Nanobody design against holo-[acyl-carrier-protein] synthase

The target is holo-[acyl-carrier-protein] synthase from Desulfovibrio desulfuricans.

Target sequence: MIVGLGVDIVELARIEKSLTRFGRRFAEKVLSPEEMAAMPTLTVNYIAGRFAVKEAAVKALGTGFSQGIGPTLVETVATSGGKPQLRLHGAALQCARDLGVTSCHVSISHDRSSAVAVVVLEAL

Starting nanobody, numbered sequentially rather than by an antibody scheme: EVQLVESGGGVVQPGGSLRLSCAASGFTLSDYNMYWYRQAAGIERELIASIRSDGNIGYADSVKGRFTISRDNSENTMYLQMNSLRAEDTGLYYCVKGAGLGRRPRPGSQVWGQGTLVTVSS

The two are predicted to dock like this:
């Protein structure tokens, strides 16, 4: 059954402004080490997409970024087919388990100005 | 103090049945999502059955149609009826307390019993 649903839209210009002002430190506060290592040359699109996933995921959990849940604990990894896969760690994972979550689903899309992410959390 | 005590495990032949019990104390069982997990040797714990505070019931595909979760609010006890047992059902079975009715999830709030052993020997 679906126990969580979240959606978020992130403007690319907002990410670009933050990168201009703070550089790599901004990316490191948002992205996990594995997300940093996998970052492609289109850095603004990548960060915007990942940020949208992190926001959508904590909305789906019903927690927001609270109680030790930071953006780096919500990770998006690519599968062999290029499909994004959600991975939760630490406090975020514990909250998902508290809800009985067994499956996480994520989708990301971009247009010229924005990234959007949807997260669905399923329990038995 | 919140406590969960599992019982009813034992040795059974393939095709046999067992009923597991989880006696809860220190909280009202029906106000919380409650789970059965199992763990075979060398394998991660598997969530196999749930009964939610709103009454919704779920099963993993591996046990669906063979296992039945239920609760008795007057005894503050959850049950797992296990039928048509197979060798792969062998493991330690835990009851687990999850999120409460109308409450958002919290890190580290799950409470686990010590488990009851089920052995299906051929």

All structures and binding effects here come from computation, not experiment.

The first candidate puts tyrosine in place of the binder's Asn56 and leucine in place of Gln110. Predicted engagement of the target wanes sharply. In the incumbent, Asn56 in CDR2 rests against target Met1, while Gln110 in CDR3 lies on target Arg97 and Asp98 and hydrogen-bonds to the Arg97 backbone. The variant has no reliable pose, so neither mutation can be singled out.

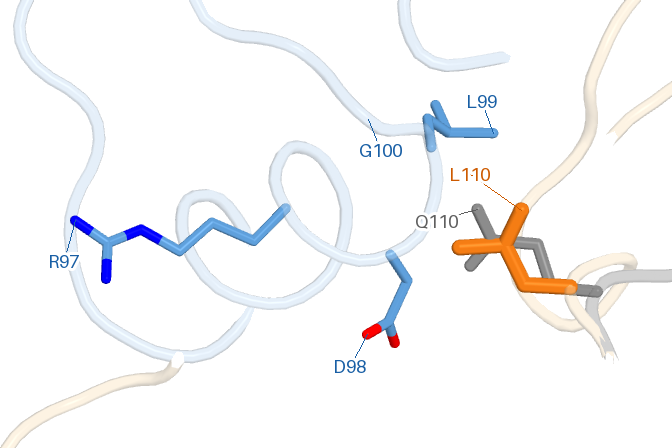
Leucine (orange) in place of Gln110 (gray, overlaid from the incumbent), with target Arg97 to Gly100 (blue). These views use one predicted model apiece and draw its polar contacts as dashes; the description keeps to bonds found in a majority of the models.

With tryptophan in place of Pro107 and lysine in place of Ser109, the modelled nanobody seems a much weaker binder. In CDR3, Pro107 nestles among target Gln67, Ala91, Gln94 and Cys95, and Ser109 hydrogen-bonds to target Asp98. The larger side chains may not fit, though the new complex is too uncertain to show this.

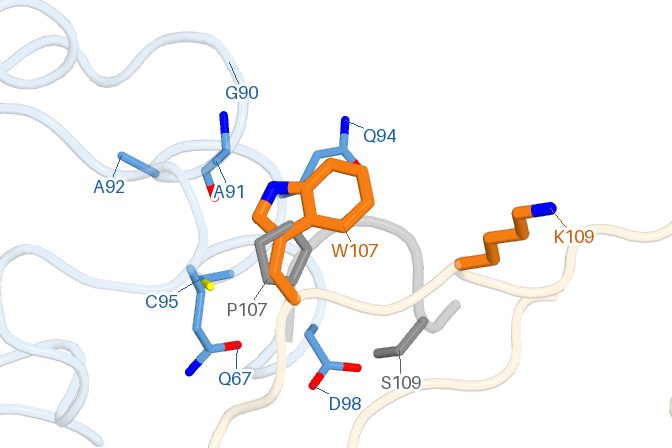
Tryptophan in place of Pro107 and lysine in place of Ser109, with target Gln67, Gln94 and Asp98.

Serine in place of Arg106 and lysine in place of Gln110 give a far worse predicted binder than the incumbent. Arg106 in CDR3 bonds to target Asp98 through its backbone, which serine could also do. Lysine might be repelled by target Arg97, but there is no dependable pose to check.

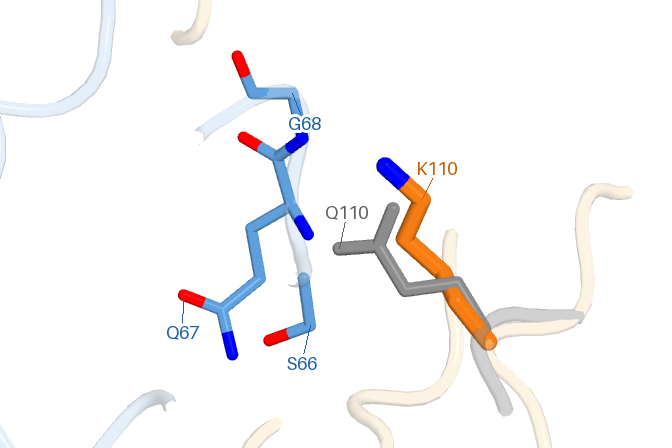
Lysine in place of Gln110, incumbent overlaid, with target Ser66, Gln67 and Gly68.

For aspartate in place of Arg104 and tyrosine in place of Gly108, the prediction is much poorer binding. Both original CDR3 residues only graze the target, Arg104 at Gly62 and Thr63, and Gly108 at Gln94. Such light contacts do not explain why the variant finds no settled position.

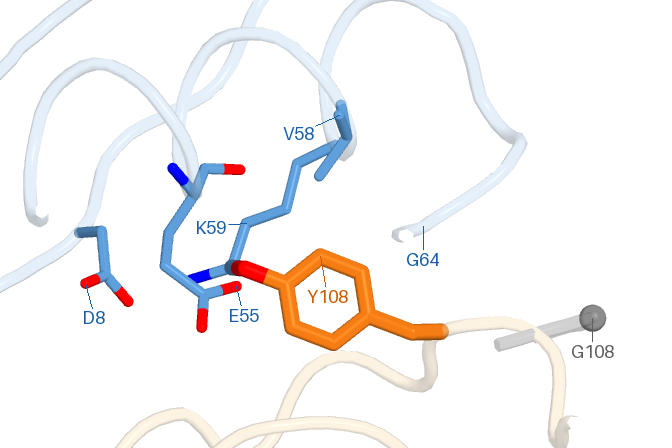
Tyrosine in place of Gly108, incumbent overlaid, with target Glu55, Val58 and Lys59.

With phenylalanine in place of Tyr35, tryptophan in place of Arg52 and leucine in place of Asn56, the nanobody is expected to bind far less tightly. Tyr35 in CDR1 hydrogen-bonds to the target backbone at Asp98, Leu99 and Gly100. Arg52 in CDR2 also bonds to the target's Leu99 backbone and, like Asn56, touches its Met1. Losing the hydroxyl and guanidinium groups may be why no clear pose emerges.

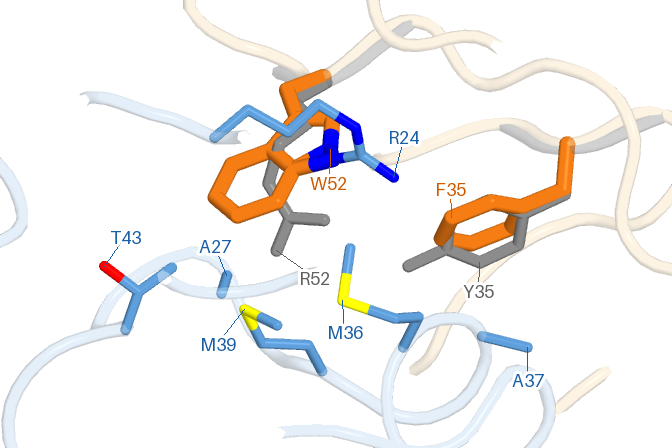
Tryptophan in place of Arg52 and phenylalanine in place of Tyr35, incumbent overlaid, with target Arg24, Met36 and Met39.

The next candidate has arginine in place of Ala99, glycine in place of Ser109 and leucine in place of Gln110. Computed engagement falls steeply. All three original CDR3 residues contact target Asp98, with Ala99 bonding to it through the main chain. Changing them together may unsettle that cluster, although the new contacts cannot be trusted.

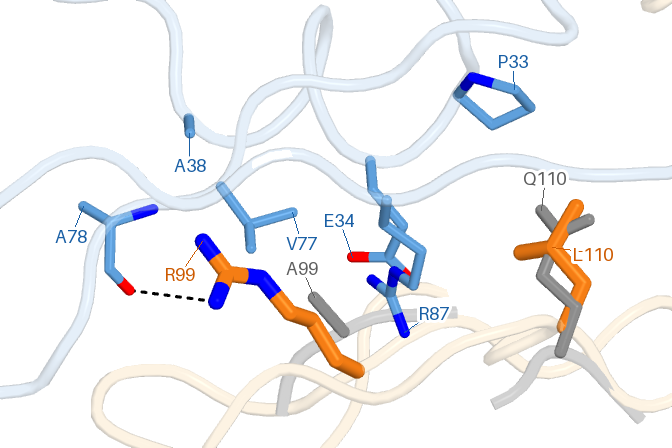
Arginine in place of Ala99 and leucine in place of Gln110, incumbent overlaid, with target Pro33, Glu34 and Arg87.

Modelled with isoleucine in place of Ala99 and leucine in place of Gln110, the nanobody seems a stronger binder and becomes the incumbent. Ile99 keeps the backbone-to-backbone bond with target Asp98 and also reaches target Leu99. Leu110 gives up glutamine's hydrogen bond but still lies against target Arg97 and Asp98. Added nonpolar packing is a plausible reason, with the credit belonging to the pair.

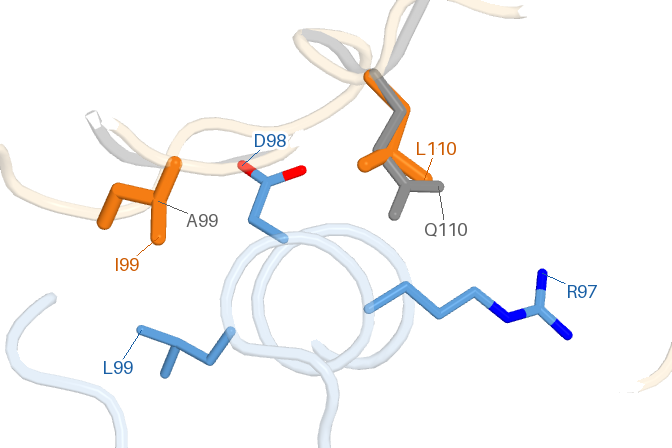
Isoleucine in place of Ala99 and leucine in place of Gln110, with target Arg97, Asp98 and Leu99.

Valine in place of Asn56 and threonine in place of Gly58 make a far worse predicted binder than the new incumbent. Asn56 touches target Met1, and Gly58 brushes target Leu124. Two beta-branched residues may crowd or reshape CDR2, but the variant cannot be placed reliably.

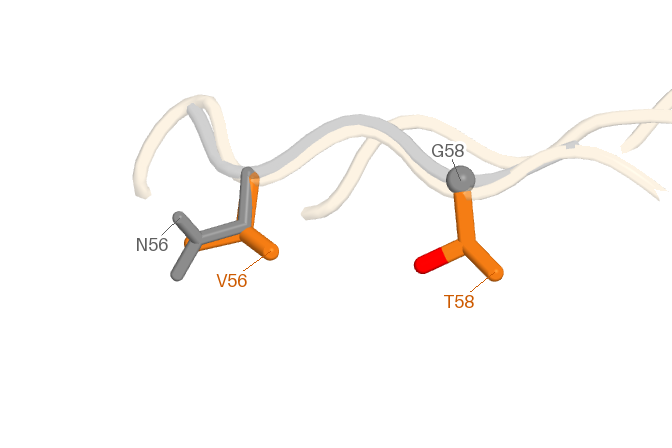
Valine in place of Asn56 and threonine in place of Gly58, incumbent overlaid, with no target residue near enough to draw.

For tyrosine in place of Asn56 and glycine in place of Arg103, the prediction is slightly improved binding, and both are carried forward. Tyr56 still lies against target Met1, where an aromatic ring could suit the methionine. Position 103 in CDR3 has no lasting contact before or after, and binder Pro105 loses a contact with target Thr63. Either mutation could account for the gain.

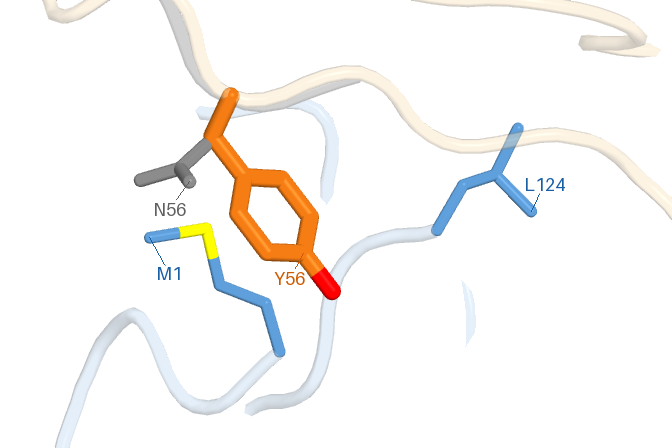
Tyrosine in place of Asn56, with target Met1 and Leu124.

With proline in place of Ser53 and arginine in place of both Asp54 and the binder's Gly100, binding is expected to be slightly tighter, and all three join the incumbent. None of the new residues steadily touches the target, and Asp54 only skimmed its Met1. The effect may be indirect: binder Ser50 and Arg52 gain hydrogen bonds to the backbone of target Leu124, and Ser50 also packs against that residue.

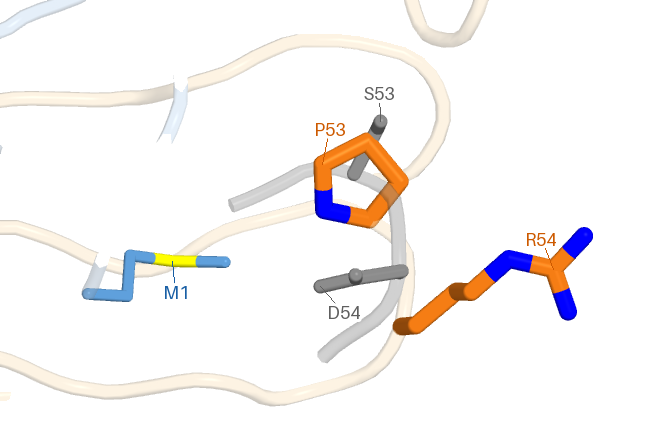
Arginine in place of Asp54 and proline in place of Ser53, with target Met1.

With phenylalanine in place of Arg52 and aspartate in place of Leu110, predicted engagement drops sharply. Phenylalanine cannot make arginine's bonds to the backbone of target Leu99 and Leu124, and aspartate would bring a negative charge near target Asp98. Both reasons are inferences, as no credible pose results.

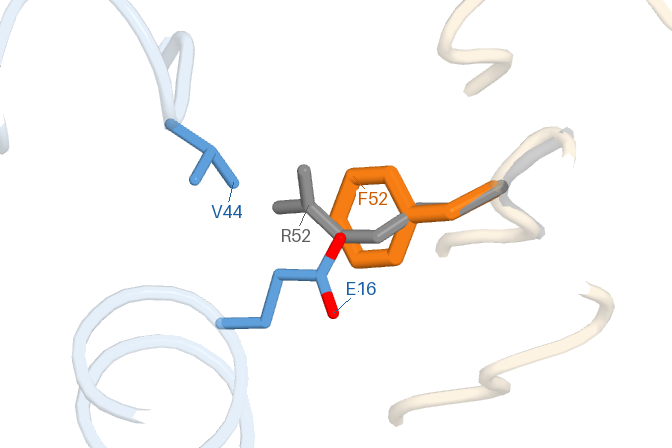
Phenylalanine in place of Arg52, incumbent overlaid, with target Glu16 and Val44.

Modelled with phenylalanine in place of Arg52 and glutamine in place of Leu110, the nanobody seems a weaker binder. Phe52 sits against target Met1 and Val3 without arginine's hydrogen bonds, binder Ser50 lets go of target Leu124, and framework Leu47 leaves target Gly100. Hydrogen bonds gained, including Gln110 to target Arg97 and Tyr56 to target Leu124, apparently do not compensate.

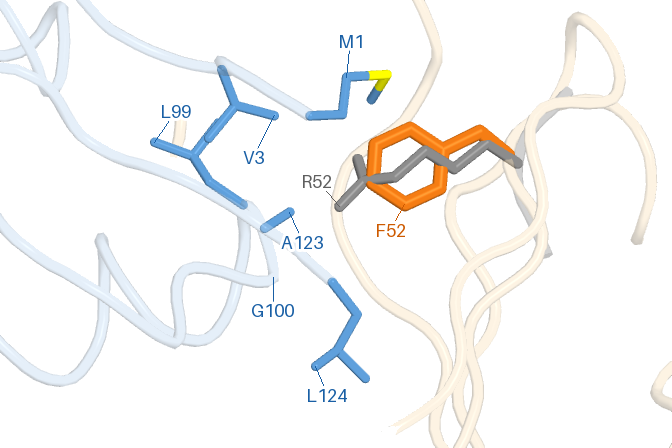
Phenylalanine in place of Arg52, with target Met1, Val3, Leu99 and Leu124.

Arginine in place of Ile99 and glycine in place of Ser109 yield a worse predicted binder than the incumbent. Arg99 forms a salt bridge with target Asp98, but the backbone bonds from position 99 and the bond from Ser109 disappear. This suggests that a charge pair does not replace well-placed hydrogen bonds around that aspartate.

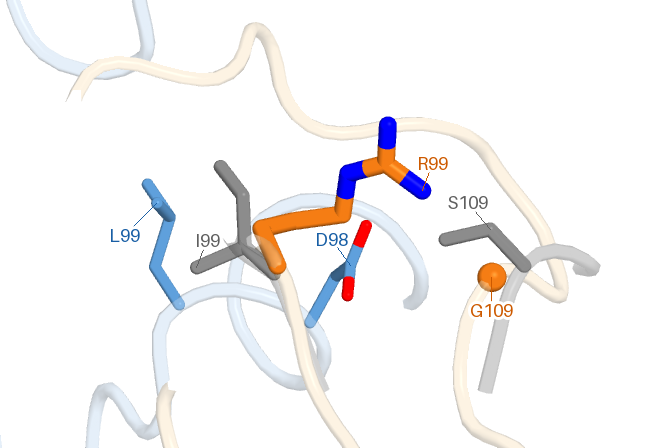
Arginine in place of Ile99 and glycine in place of Ser109, with target Asp98 and Leu99.

For isoleucine in place of Asn33, aspartate in place of Ile99 and tyrosine in place of Arg104, the computed result is much poorer binding. Asn33 in CDR1 and Arg104 make only glancing contacts, whereas Ile99 sits directly on target Asp98. Charge repulsion there is plausible, but the variant's pose is unresolved.

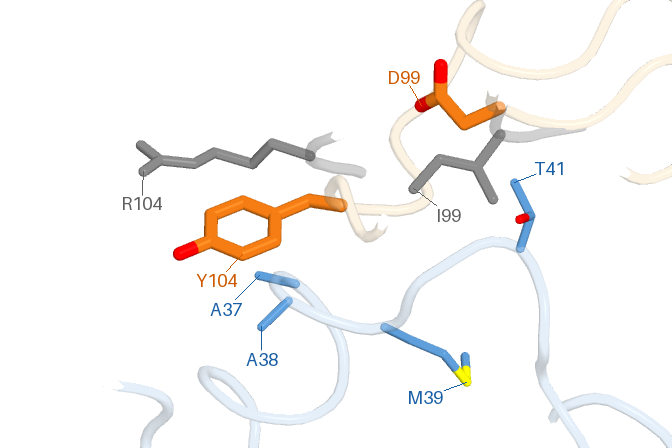
Aspartate in place of Ile99 and tyrosine in place of Arg104, incumbent overlaid, with target Ala37, Met39 and Thr41.

With valine in place of Ile99 and aspartate in place of Leu110, the nanobody is expected to bind less tightly. Valine preserves the backbone-to-backbone bond and the packing against target Asp98 and Leu99. Asp110 is the likelier cause, since it trades leucine's packing for a like charge beside target Asp98.

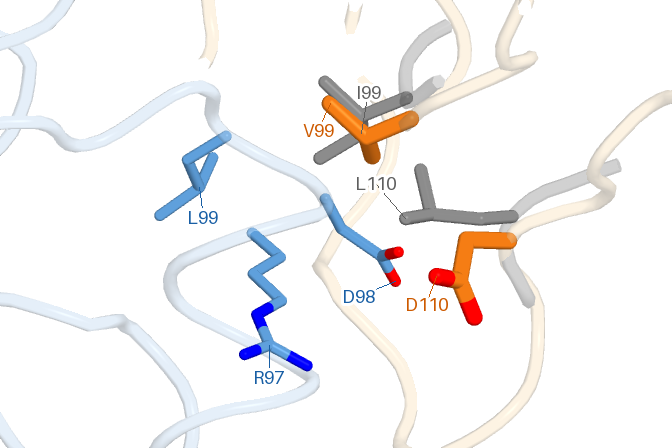
Valine in place of Ile99 and aspartate in place of Leu110, with target Arg97, Asp98 and Leu99.

With alanine in place of Ile99 and phenylalanine in place of Leu101, predicted engagement persists about unchanged, and the incumbent stays. Alanine loses touch with target Leu99 but keeps the backbone bonds to target Asp98, which may matter more than side-chain size. Neither residue at CDR3 position 101 makes a steady contact.

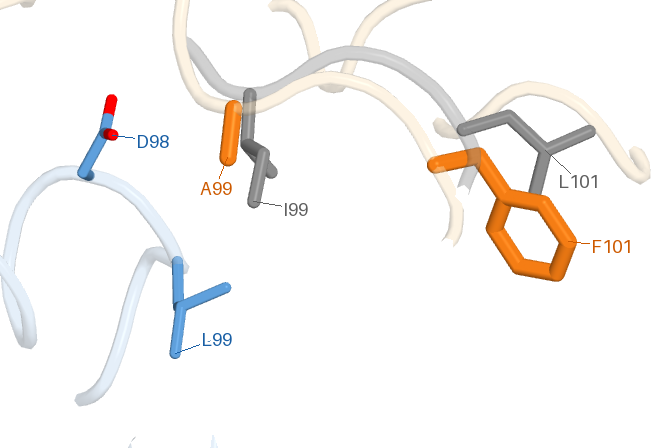
Alanine in place of Ile99 and phenylalanine in place of Leu101, with target Asp98 and Leu99.

Modelled with alanine in place of Ile99 and arginine in place of Gly102, the nanobody seems little different as a binder, and neither mutation is kept. Ala99 again holds target Asp98, while CDR3 position 102 has no persistent contact either way. Isoleucine's extra packing appears dispensable in this background.

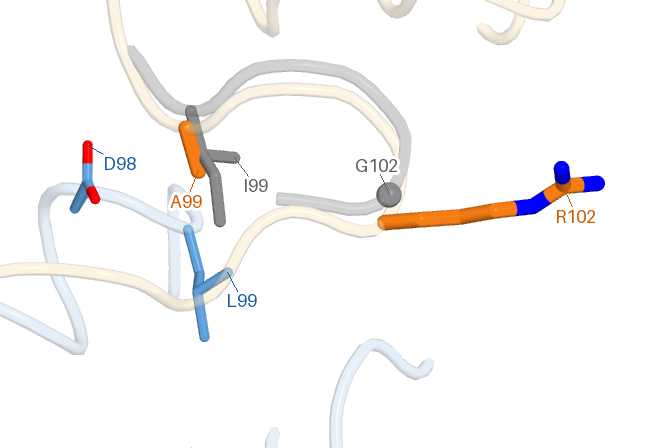
Alanine in place of Ile99 and arginine in place of Gly102, with target Asp98 and Leu99.

Methionine in place of Tyr35 and histidine in place of Arg106 produce a worse predicted binder than the incumbent. Met35 lacks tyrosine's bonds to the target backbone, and binder Ser50 and Arg52 lose theirs to target Leu124. His106 keeps its backbone bond to target Asp98 and adds a hydrogen bond to target Gln67, so the missing tyrosine is the more probable cause.

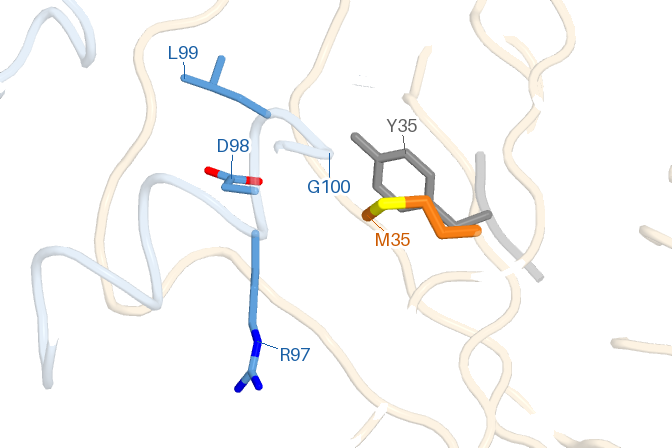
Methionine in place of Tyr35, with target Arg97 to Gly100.

For proline in place of Ile99 and arginine in place of both Gly102 and Gly103, the prediction is poorer binding. Proline still touches target Asp98 and Leu99, but it has no amide hydrogen, and the backbone bonds vanish. Binder Tyr35 also loses target Gly100. Neither arginine holds the target, which points toward the proline without isolating it.

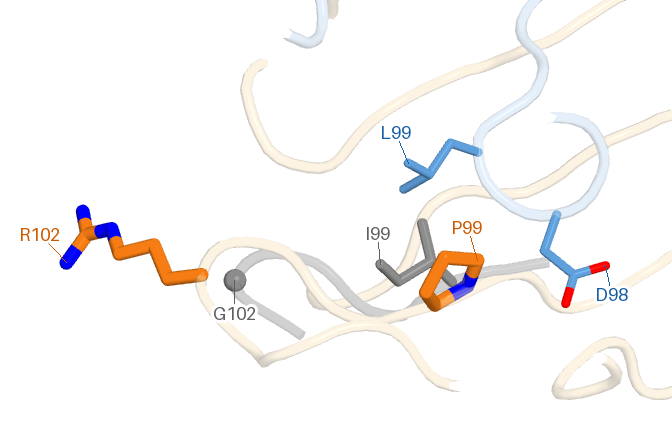
Proline in place of Ile99 and arginine in place of Gly102, with target Asp98 and Leu99.

The best design overall carries Pro53, Arg54, Tyr56, Ile99, Arg100, Gly103 and Leu110. It is predicted to bind far better than the starting nanobody, with a confidently modelled interface.

Final sequence: EVQLVESGGGVVQPGGSLRLSCAASGFTLSDYNMYWYRQAAGIERELIASIRPRGYIGYADSVKGRFTISRDNSENTMYLQMNSLRAEDTGLYYCVKGIRLGGRPRPGSLVWGQGTLVTVSS

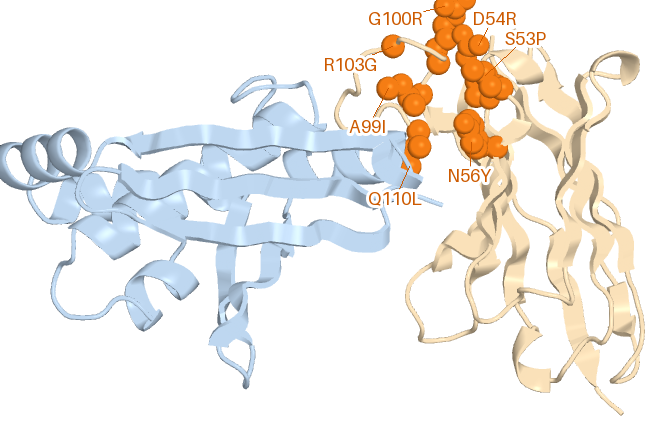
The whole final complex, with the target pale blue, the binder pale orange and the mutated side chains as orange spheres.

The predictions favor a binder that surrounds the target's helix end at Asp98 and Leu99 with hydrogen bonds. These come from tyrosine at binder position 35, arginine at 52, serine at 109 and the backbone at 99 and 106. Position 99 suits a nonpolar residue with a free backbone amide, with alanine serving about as well as isoleucine. Around this core, the favored design sets Pro105, Pro107 and Leu110 against the target helix, Tyr56 against target Met1, and Leu47 and Ser50 against target Leu124.

The predictions disfavor aspartate at binder positions 99 or 110, proline or arginine at 99, nonpolar replacements for Tyr35 or Arg52, and bulky residues across 107 to 109. Every candidate combines mutations, so these preferences for single positions remain inferences.